# Antibody variants against a Mesorhizobium DUF982 protein

The target is a DUF982 domain-containing protein from Mesorhizobium.

Target sequence: MDKLQFTVPVRIKADPTAHVSEIYDVDDALTFLQNWESGRLGPLYQTAMNSCFAAKVDEVTAEQARRDFLSFAHIAGILAKDDAPSSVSDSDDGLKPVPK

Starting antibody Fv, with heavy (HC) and light (LC) chains each numbered sequentially: VH: EVQLVESGGGLVQPGGSLRLSCAASGFTFSDIDMNWVRQAPGKGLEWVGEIFSKRFSYSTHYAESVKGRFTISRDDSKNSLYLQMNSLKTEDTAVYYCARGGPDYDLDSGLYYSIDPWGQGTTVTVSS VL: DIVMTQTPLSLSVTPGQPASISCKSSQSLLGQAGYNYLNWVLQKPGQSPQRLIYEASNRSSGVPDRFSGSGSGTDFTLKISRVEAEDVGVYYCMQYDYDITFGQGTKLEIK

A model of the two together, with the target as the first chain:
């Protein structure tokens, strides 16, 4: 198994009209981040960049880089809504979505 | 009914430590991001920090004014949010609120921030 | 940090008259998809804050239609078409472009 491969791909939808893209490894994540527009370089973007570079030199794991990339995608609003690999909020326990 | 109840406030000397708690009910706590916001006496609102839900590995981030001194944590099994405050300063004197929510995305509305509801607050006084 | 500047800091209004509050950000809050990362929050006397407007112009559930938000980029406005006694309190704009900062607040009072 490639040590830079994610155990679960991260699914990205960069804008409402884009196709869902799947990010399979550290190199895919880094390519995405390097093409990300420069005006939105918040702290979670920088953390994801640093973790991806660190993973390429064996300073952190690919899974750590994946977690940091996932946090970036979450706050950037580009995470595909159905990206959970084995869980959907399908439990019938009376959940109410957070009101807009 | 969603409820958020803060506790643990009190009087503490500068340099001291204090831990605040927020008890949550009425929603699935483990699915939802959480925030701390504070309000100094007679002053406006100041965001303290955020912790993401379990899905996002409980990632945290903080306002610069508290980074390195405050730590946000949560225990999903107890529906509880925590704020550990160390190296307290007099300017940390405030009412501290917890608030439910974080970033979310809707095709019609785009990216919005669900920061509602807020608890009733707990008061922290840092004074000699 | 993005600095949020509100004007005026205090506003005294006769009931039934309009009110307008300005909020300016030090950086554009307009995202790639054309949405503005701005909320308006009201804190009534003795109460916890509550969200009024999300994404610059959308009213939260239960907020009367006399409240409206507008603006884009760096300049935003909250308007109350007819001020009522229950509208007293402090109004804050809030940006959420990766972190969160609030304006200083605008205190609304009834004459």
């Amino acid at each position: 198994m490639d040590k830079l491969q994610f155990t679960v791909p991260v699914r990205i939808k960069a804008d409402p009209t884009a196709h869902v893209s799947e990010i399979y490894d550290v190199d895919d994540a880094l390519t995405f981040l390097q093409n990300w527009e420069s005006g939105r370089l918040g702290p979670l973007y920088q953390t994801a960049m640093n973790s991806c570079f660190a993973a390429k030199v064996d300073e952190v794991t690919a899974e750590q880089a994946r977690r940091d990339f996932l946090s970036f995608a979450h706050i950037a609003g580009i995470l595909a809504k159905d990206d959970a690999p084995s869980s959907v909020s399908d439990s019938d326990d009376g959940l109410k979505p957070v009101p807009k | 009914e969603v409820q958020l109840v803060e506790s643990g406030g009190g009087l503490v000397q500068p340099g001291g430590s204090l831990r605040l708690s927020c008890a949550a009910s009425g929603f699935t706590f483990s699915d939802i991001d959480m925030n701390w916001v504070r309000q100094a006496p007679g002053k406006g609102l100041e965001w303290v920090g955020e912790i993401f839900s379990k899905r996002f590995s409980y990632s945290t981030h903080y306002a610069e004014s508290v980074k390195g001194r405050f730590t946000i944590s949560r225990d999903d099994s107890k529906n509880s949010l925590y704020l550990q405050m160390n190296s307290l300063k007099t300017e940390d004197t405030a009412v501290y609120y917890c608030a439910r929510g974080g970033p979310d995305y809707d095709l019609d509305s785009g990216l919005y921030y669900s920061i509602d509801p807020w608890g009733q607050g707990t008061t922290v006084t840092v004074s000699s | 940090d993005i600095v949020m500047t509100q004007t005026p800091l205090s506003l005294s209004v006769t009931p039934g008259q309009p009110a307008s509050i300005s909020c300016k950000s030090s950086q554009s809050l307009l995202g790639q998809a054309g949405y503005n990362y701005l909320n308006w929050v009201l804190q009534k006397p003795g109460q916890s804050p509550q969200r009024l407007i999300y994404e610059a112009s959308n009213r939260s559930s239960g907020v009367p239609d006399r409240f409206s938000g507008s603006g884009s980029g760096t300049d935003f406005t909250l308007k109350i078409s007819r001020v009522e006694a229950e509208d007293v309190g402090v109004y804050y704009c809030m940006q959420y472009d990766y972190d969160i900062t609030f304006g200083q607040g605008t205190k609304l009072e009834i004459k």

All the structures and binding outcomes here come from prediction, and none has been measured.

1. Replacing P with V at position 103, in HC CDR3, is predicted to weaken binding greatly. The proline rests against target H74 and I75, whereas the mutant has no reliable pose. Valine is also nonpolar, so the trouble may lie in how its branched shape fits the loop. The starting design remains the current lead.

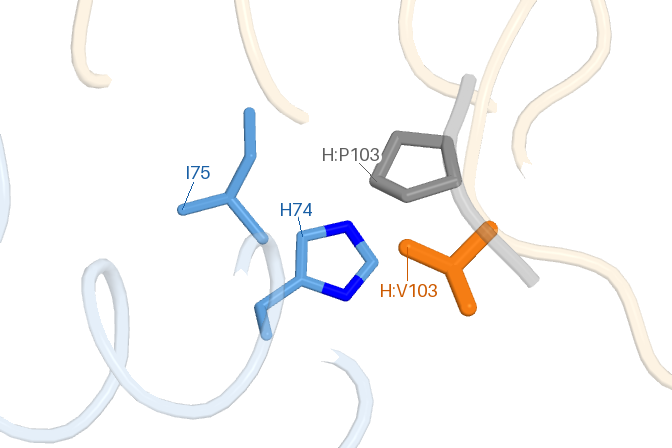
HC P to V at position 103, laid onto the earlier pose, with the old side chain gray, the new one orange and target H74 and I75 blue. Throughout, dashed lines are the polar contacts of just the one model drawn; the description keeps to bonds found in a majority of the models.

2. With A to N at position 33, in LC CDR1, the mutant is expected to be a stronger binder and becomes the current lead. Alanine lies against target P16, which asparagine only grazes. Elsewhere, HC D31 reaches target L95 and HC H61 reaches target L44, while LC Y98 leaves target I75 and A76. These contacts offer no clear reason for the gain.

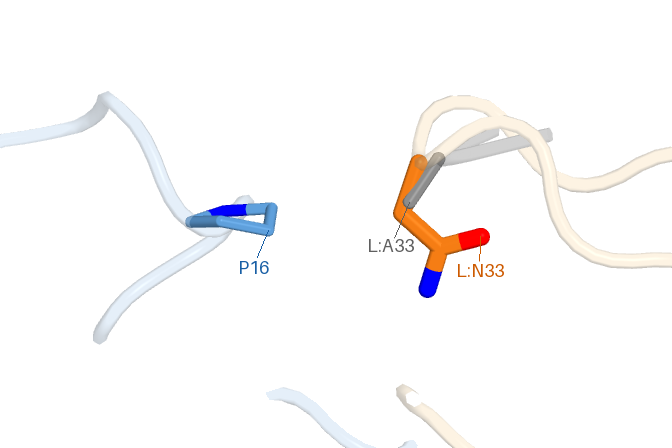
LC A to N at position 33, with target P16.

3. Two replacements, P to L at HC position 103 and G to K at LC position 31, are together predicted to strengthen binding, and both are carried forward. Leucine preserves proline's contacts with target H74 and I75. Lysine, in CDR1, hydrogen-bonds to target S38, where glycine had no lasting partner. LC N33 and Y37 also gain hydrogen bonds to the target backbone, at G77 and A76 respectively. Leucine branches farther from the backbone than valine and may fit more easily, but neither replacement can be credited alone.

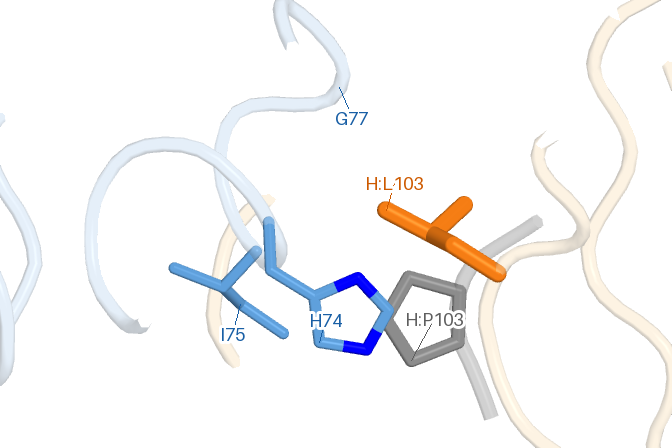
HC P to L at position 103, with target H74, I75 and G77.

4. L to Y at position 111, in HC CDR3, is predicted to strengthen binding, making this mutant the current lead. Leucine only brushes target G77, but tyrosine settles against it and hydrogen-bonds to the backbone of target L79. Glycine leaves the main chain exposed, which plausibly suits a flat ring tipped with a hydroxyl. As the pose adjusts, HC Y105 meets target K81 and LC D97 forms a salt bridge with target R40, though LC Y37 loses its bond to target A76.

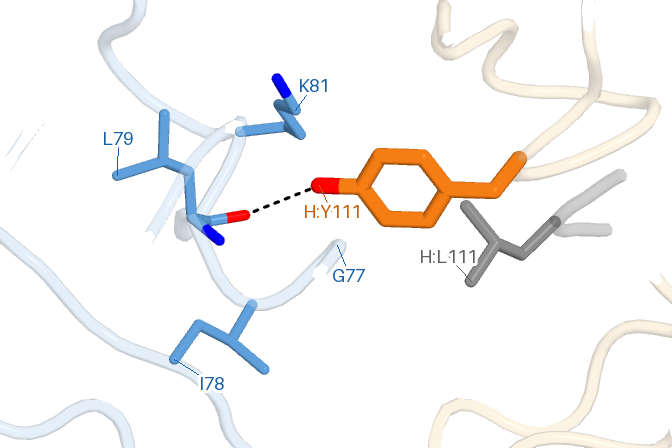
HC L to Y at position 111, with target G77, I78, L79 and K81.

5. A much weaker binder is expected from D to H at position 33, in HC CDR1. Aspartate hydrogen-bonds to target H74, and with histidine the complex cannot be placed with confidence. A small carboxylate probably partners the target's imidazole better than a second bulky ring does.

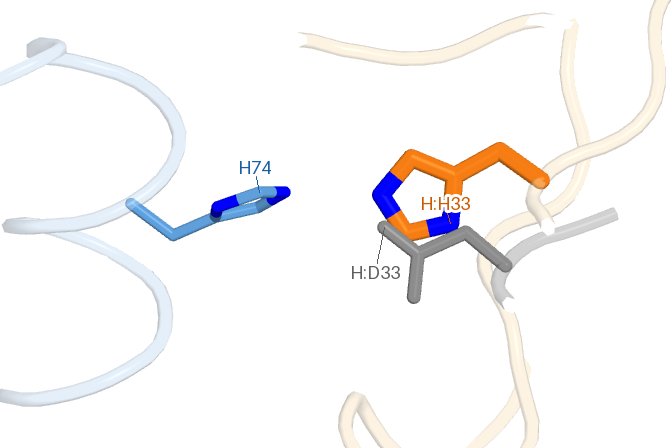
HC D to H at position 33, with target H74.

6. Also in HC CDR1, D to I at position 31 is predicted to weaken binding sharply. Aspartate has no consistent partner in the current lead, while isoleucine touches target K96. The antibody moves, bringing HC D104 to target K81, P97 and V98 and taking LC Y98 off target L41. The cause of the drop is unclear, but added contacts evidently need not mean a better design.

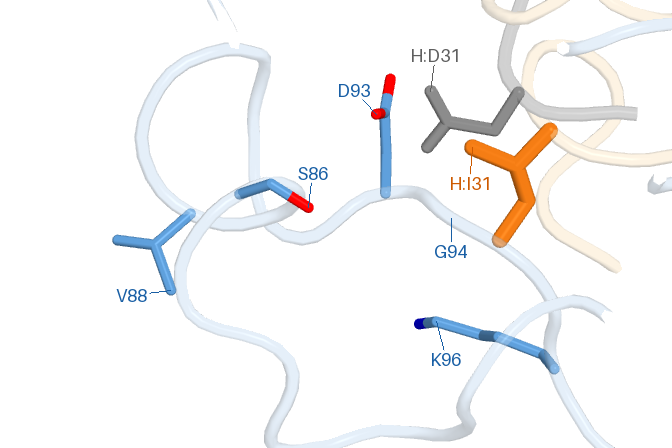
HC D to I at position 31, with target S86, V88, D93, G94 and K96.

7. The mutant combining S to I at HC position 59 with G to L at LC position 34 is expected to be a weaker binder. In HC CDR2, serine's hydrogen bond to target S71 gives way to a nonpolar contact with target L44. In LC CDR1, leucine presses on target P16, which glycine hardly reached. The pose changes, and LC Q32 takes over the bond to target G77 from LC N33. Losing either the serine hydroxyl or glycine's flexibility could be responsible.

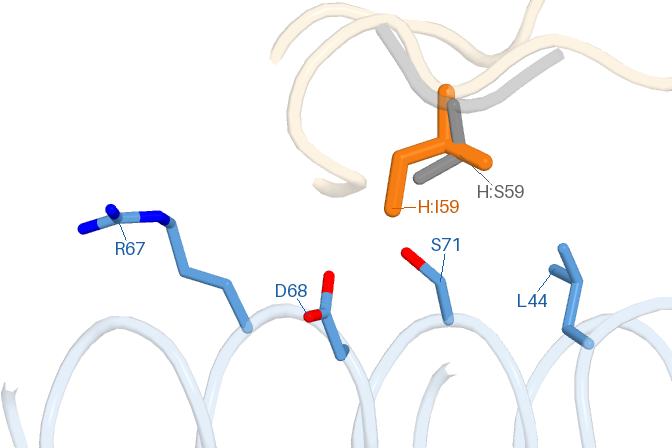
HC S to I at position 59, with target L44, R67, D68 and S71.

8. Y to Q at HC position 111 is predicted to weaken binding substantially. Tyrosine's contact with target G77 and its bond to the L79 backbone both disappear, and glutamine finds no stable partner in the altered pose. Since glutamine can also form hydrogen bonds, the ring's shape and reach probably matter.

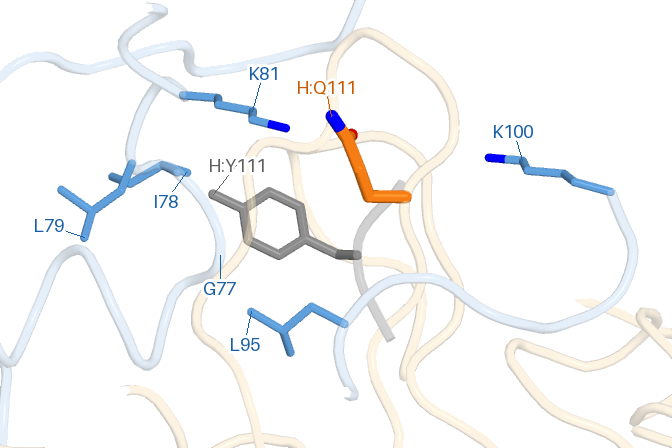
HC Y to Q at position 111, with target residues including G77, I78 and L79.

9. In LC CDR2, S to H at position 60 is expected to give a far weaker binder. Neither residue keeps in contact with the target. The pose moves, but the contacts leave the large loss unexplained.

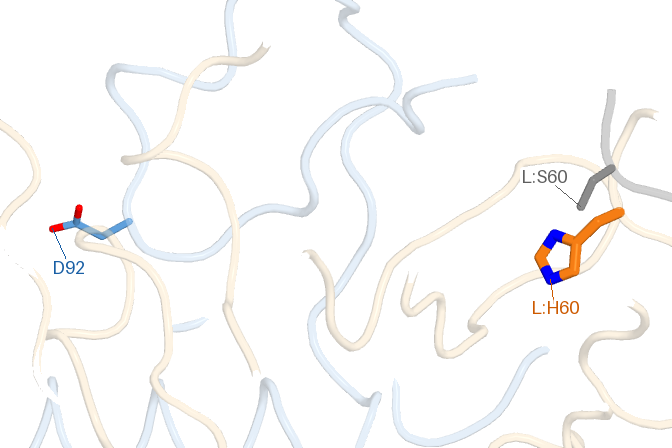
LC S to H at position 60, with target D92.

10. Paired replacements in HC CDR3, D to Q at position 104 and Y to Q at position 105, are predicted to weaken binding. Residue 104 skims target S87 before and after, while residue 105 trades target K81 for V88. In the new pose, HC I32 touches target S87 and LC D97 loses its salt bridge to target R40. That broken pairing may contribute, though the two replacements cannot be separated.

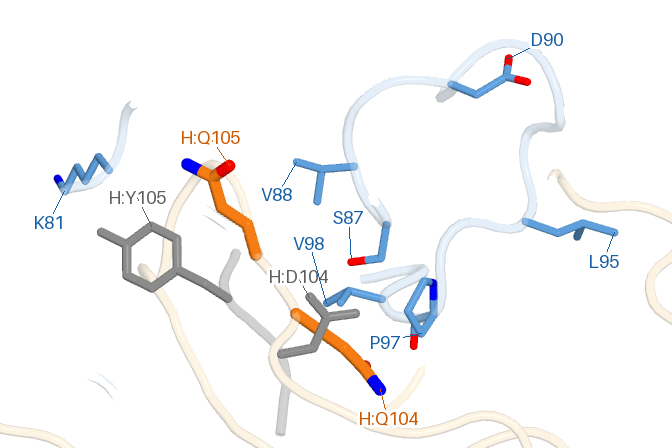
HC D to Q at position 104 and Y to Q at position 105, with target residues including K81, S87 and V88.

11. Combining Y to N at HC position 111 with Y to W at LC position 98 is predicted to weaken binding severely. Asparagine loses the hold on target G77 and L79. Tryptophan, in LC CDR3, keeps target R40, G42, I75 and A76, adds F72 and a bond to the R40 backbone, and gives up L41 and P43. The pose changes, parting HC H61 from target P43 and breaking the LC D97 salt bridge. Mutant 8 suggests that losing HC Y111 could be enough, so tryptophan's own effect is unknown.

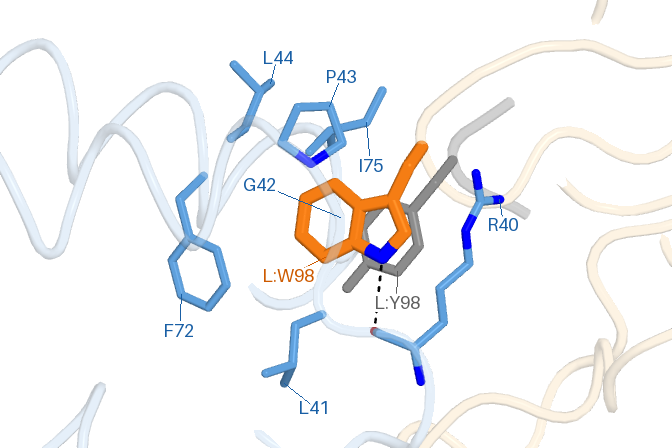
LC Y to W at position 98, with target residues including R40, G42, F72 and I75.

12. Y to G at HC position 105 leaves predicted binding about the same, and the current lead is kept. Tyrosine's contact with target K81 vanishes, glycine makes no lasting one, and the shifted pose brings HC L107 against target K13. This ring appears dispensable, although the new contact may compensate.

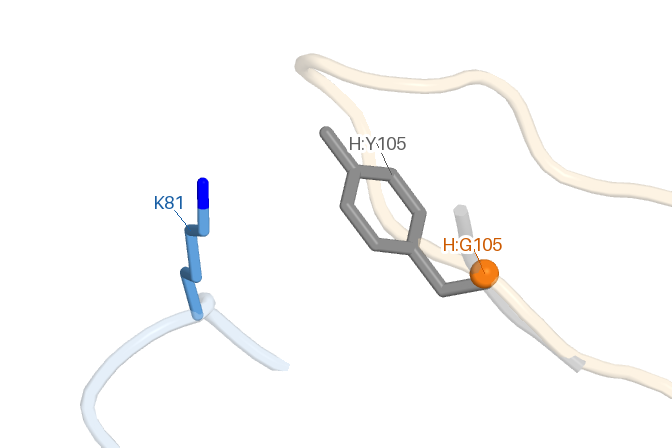
HC Y to G at position 105, with target K81.

13. With F to R at position 56, in HC CDR2, the mutant is expected to be a much weaker binder. Phenylalanine nestles against target L70, H74 and L79 while its backbone hydrogen-bonds to target S71. Arginine yields no trustworthy pose, probably because a flexible, charged side chain suits this largely nonpolar patch poorly.

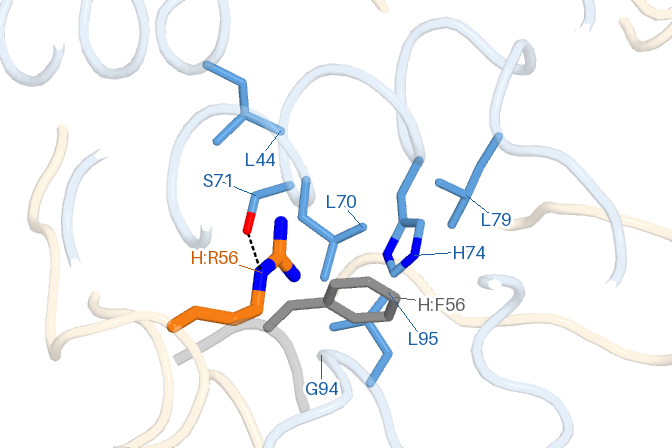
HC F to R at position 56, with target residues including L70, S71, H74 and L79.

14. Predicted binding is essentially unchanged by Q to E at position 27, in LC CDR1, and the replacement is not kept. Both side chains only graze target R40. Glutamate could in principle pair with arginine, but no salt bridge appears.

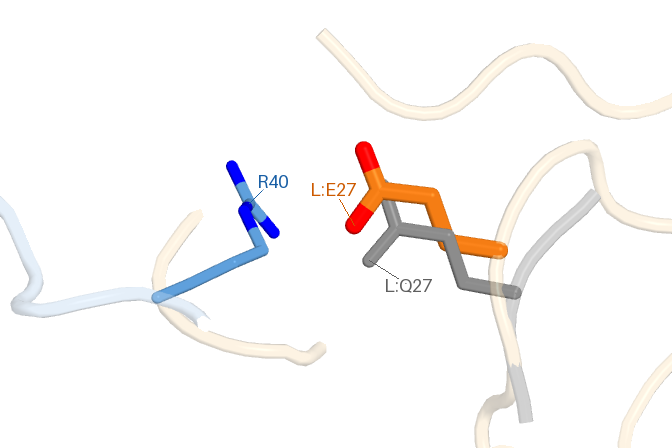
LC Q to E at position 27, with target R40.

15. Y to E at HC position 105 is predicted to weaken binding greatly. Glutamate loses target K81 despite their opposite charges. As the antibody shifts, HC F56 and S59 lose their bonds to target S71, and HC H61 slides from target P43 to L44, while LC Q32 and D97 come to rest on target W36 and R40. Because glycine is tolerated here, the likely problem is glutamate itself, perhaps through repulsion from acidic residues in the target's tail.

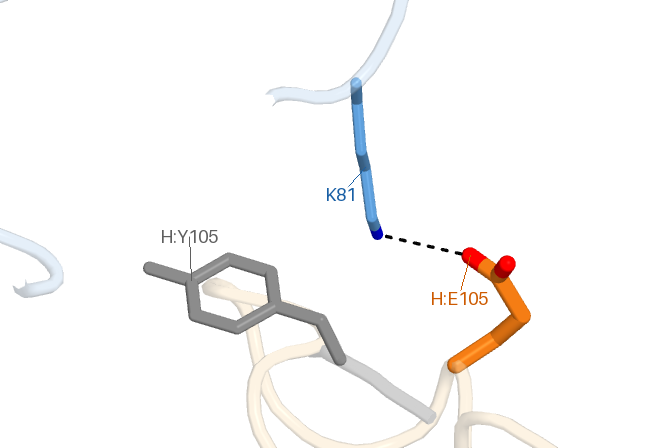
HC Y to E at position 105, with target K81 and the old binder laid onto the new pose.

The best design overall is mutant 4, which is expected to be a far stronger binder than the start. Its HC carries P to L at position 103 and L to Y at position 111, and its LC carries G to K at position 31 and A to N at position 33.

Final sequence: VH: EVQLVESGGGLVQPGGSLRLSCAASGFTFSDIDMNWVRQAPGKGLEWVGEIFSKRFSYSTHYAESVKGRFTISRDDSKNSLYLQMNSLKTEDTAVYYCARGGLDYDLDSGYYYSIDPWGQGTTVTVSS VL: DIVMTQTPLSLSVTPGQPASISCKSSQSLLKQNGYNYLNWVLQKPGQSPQRLIYEASNRSSGVPDRFSGSGSGTDFTLKISRVEAEDVGVYYCMQYDYDITFGQGTKLEIK

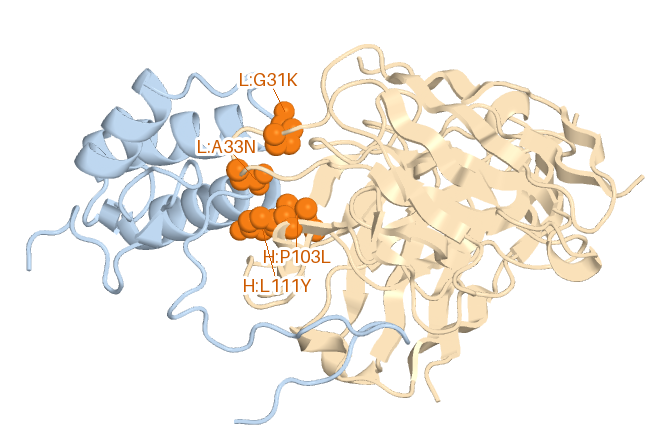
The final complex, with the target pale blue, the binder pale orange and side chains that differ from the start as orange spheres.

Against the target helix bearing L70, S71, H74 and I75, the predictions favor nonpolar side chains mixed with small hydrogen-bonding ones: phenylalanine at HC 56, aspartate at HC 33 and, on evidence from paired replacements, leucine at HC 103 and serine at HC 59. At the adjoining loop they favor tyrosine at HC 111 and asparagine at LC 33, which bond to the backbone of target L79 and G77. The modelled interface also rests on HC F52 against the helix, LC Y98 across target R40 to P43, and acidic LC D97 and D99 beside target R40, although none of these is tested alone.

The predictions disfavor valine at HC 103, histidine at HC 33, arginine at HC 56, amide side chains at HC 111 and glutamate at HC 105. They also disfavor isoleucine at HC 31 and histidine at LC 60, so a position without a regular target contact is not necessarily free to change.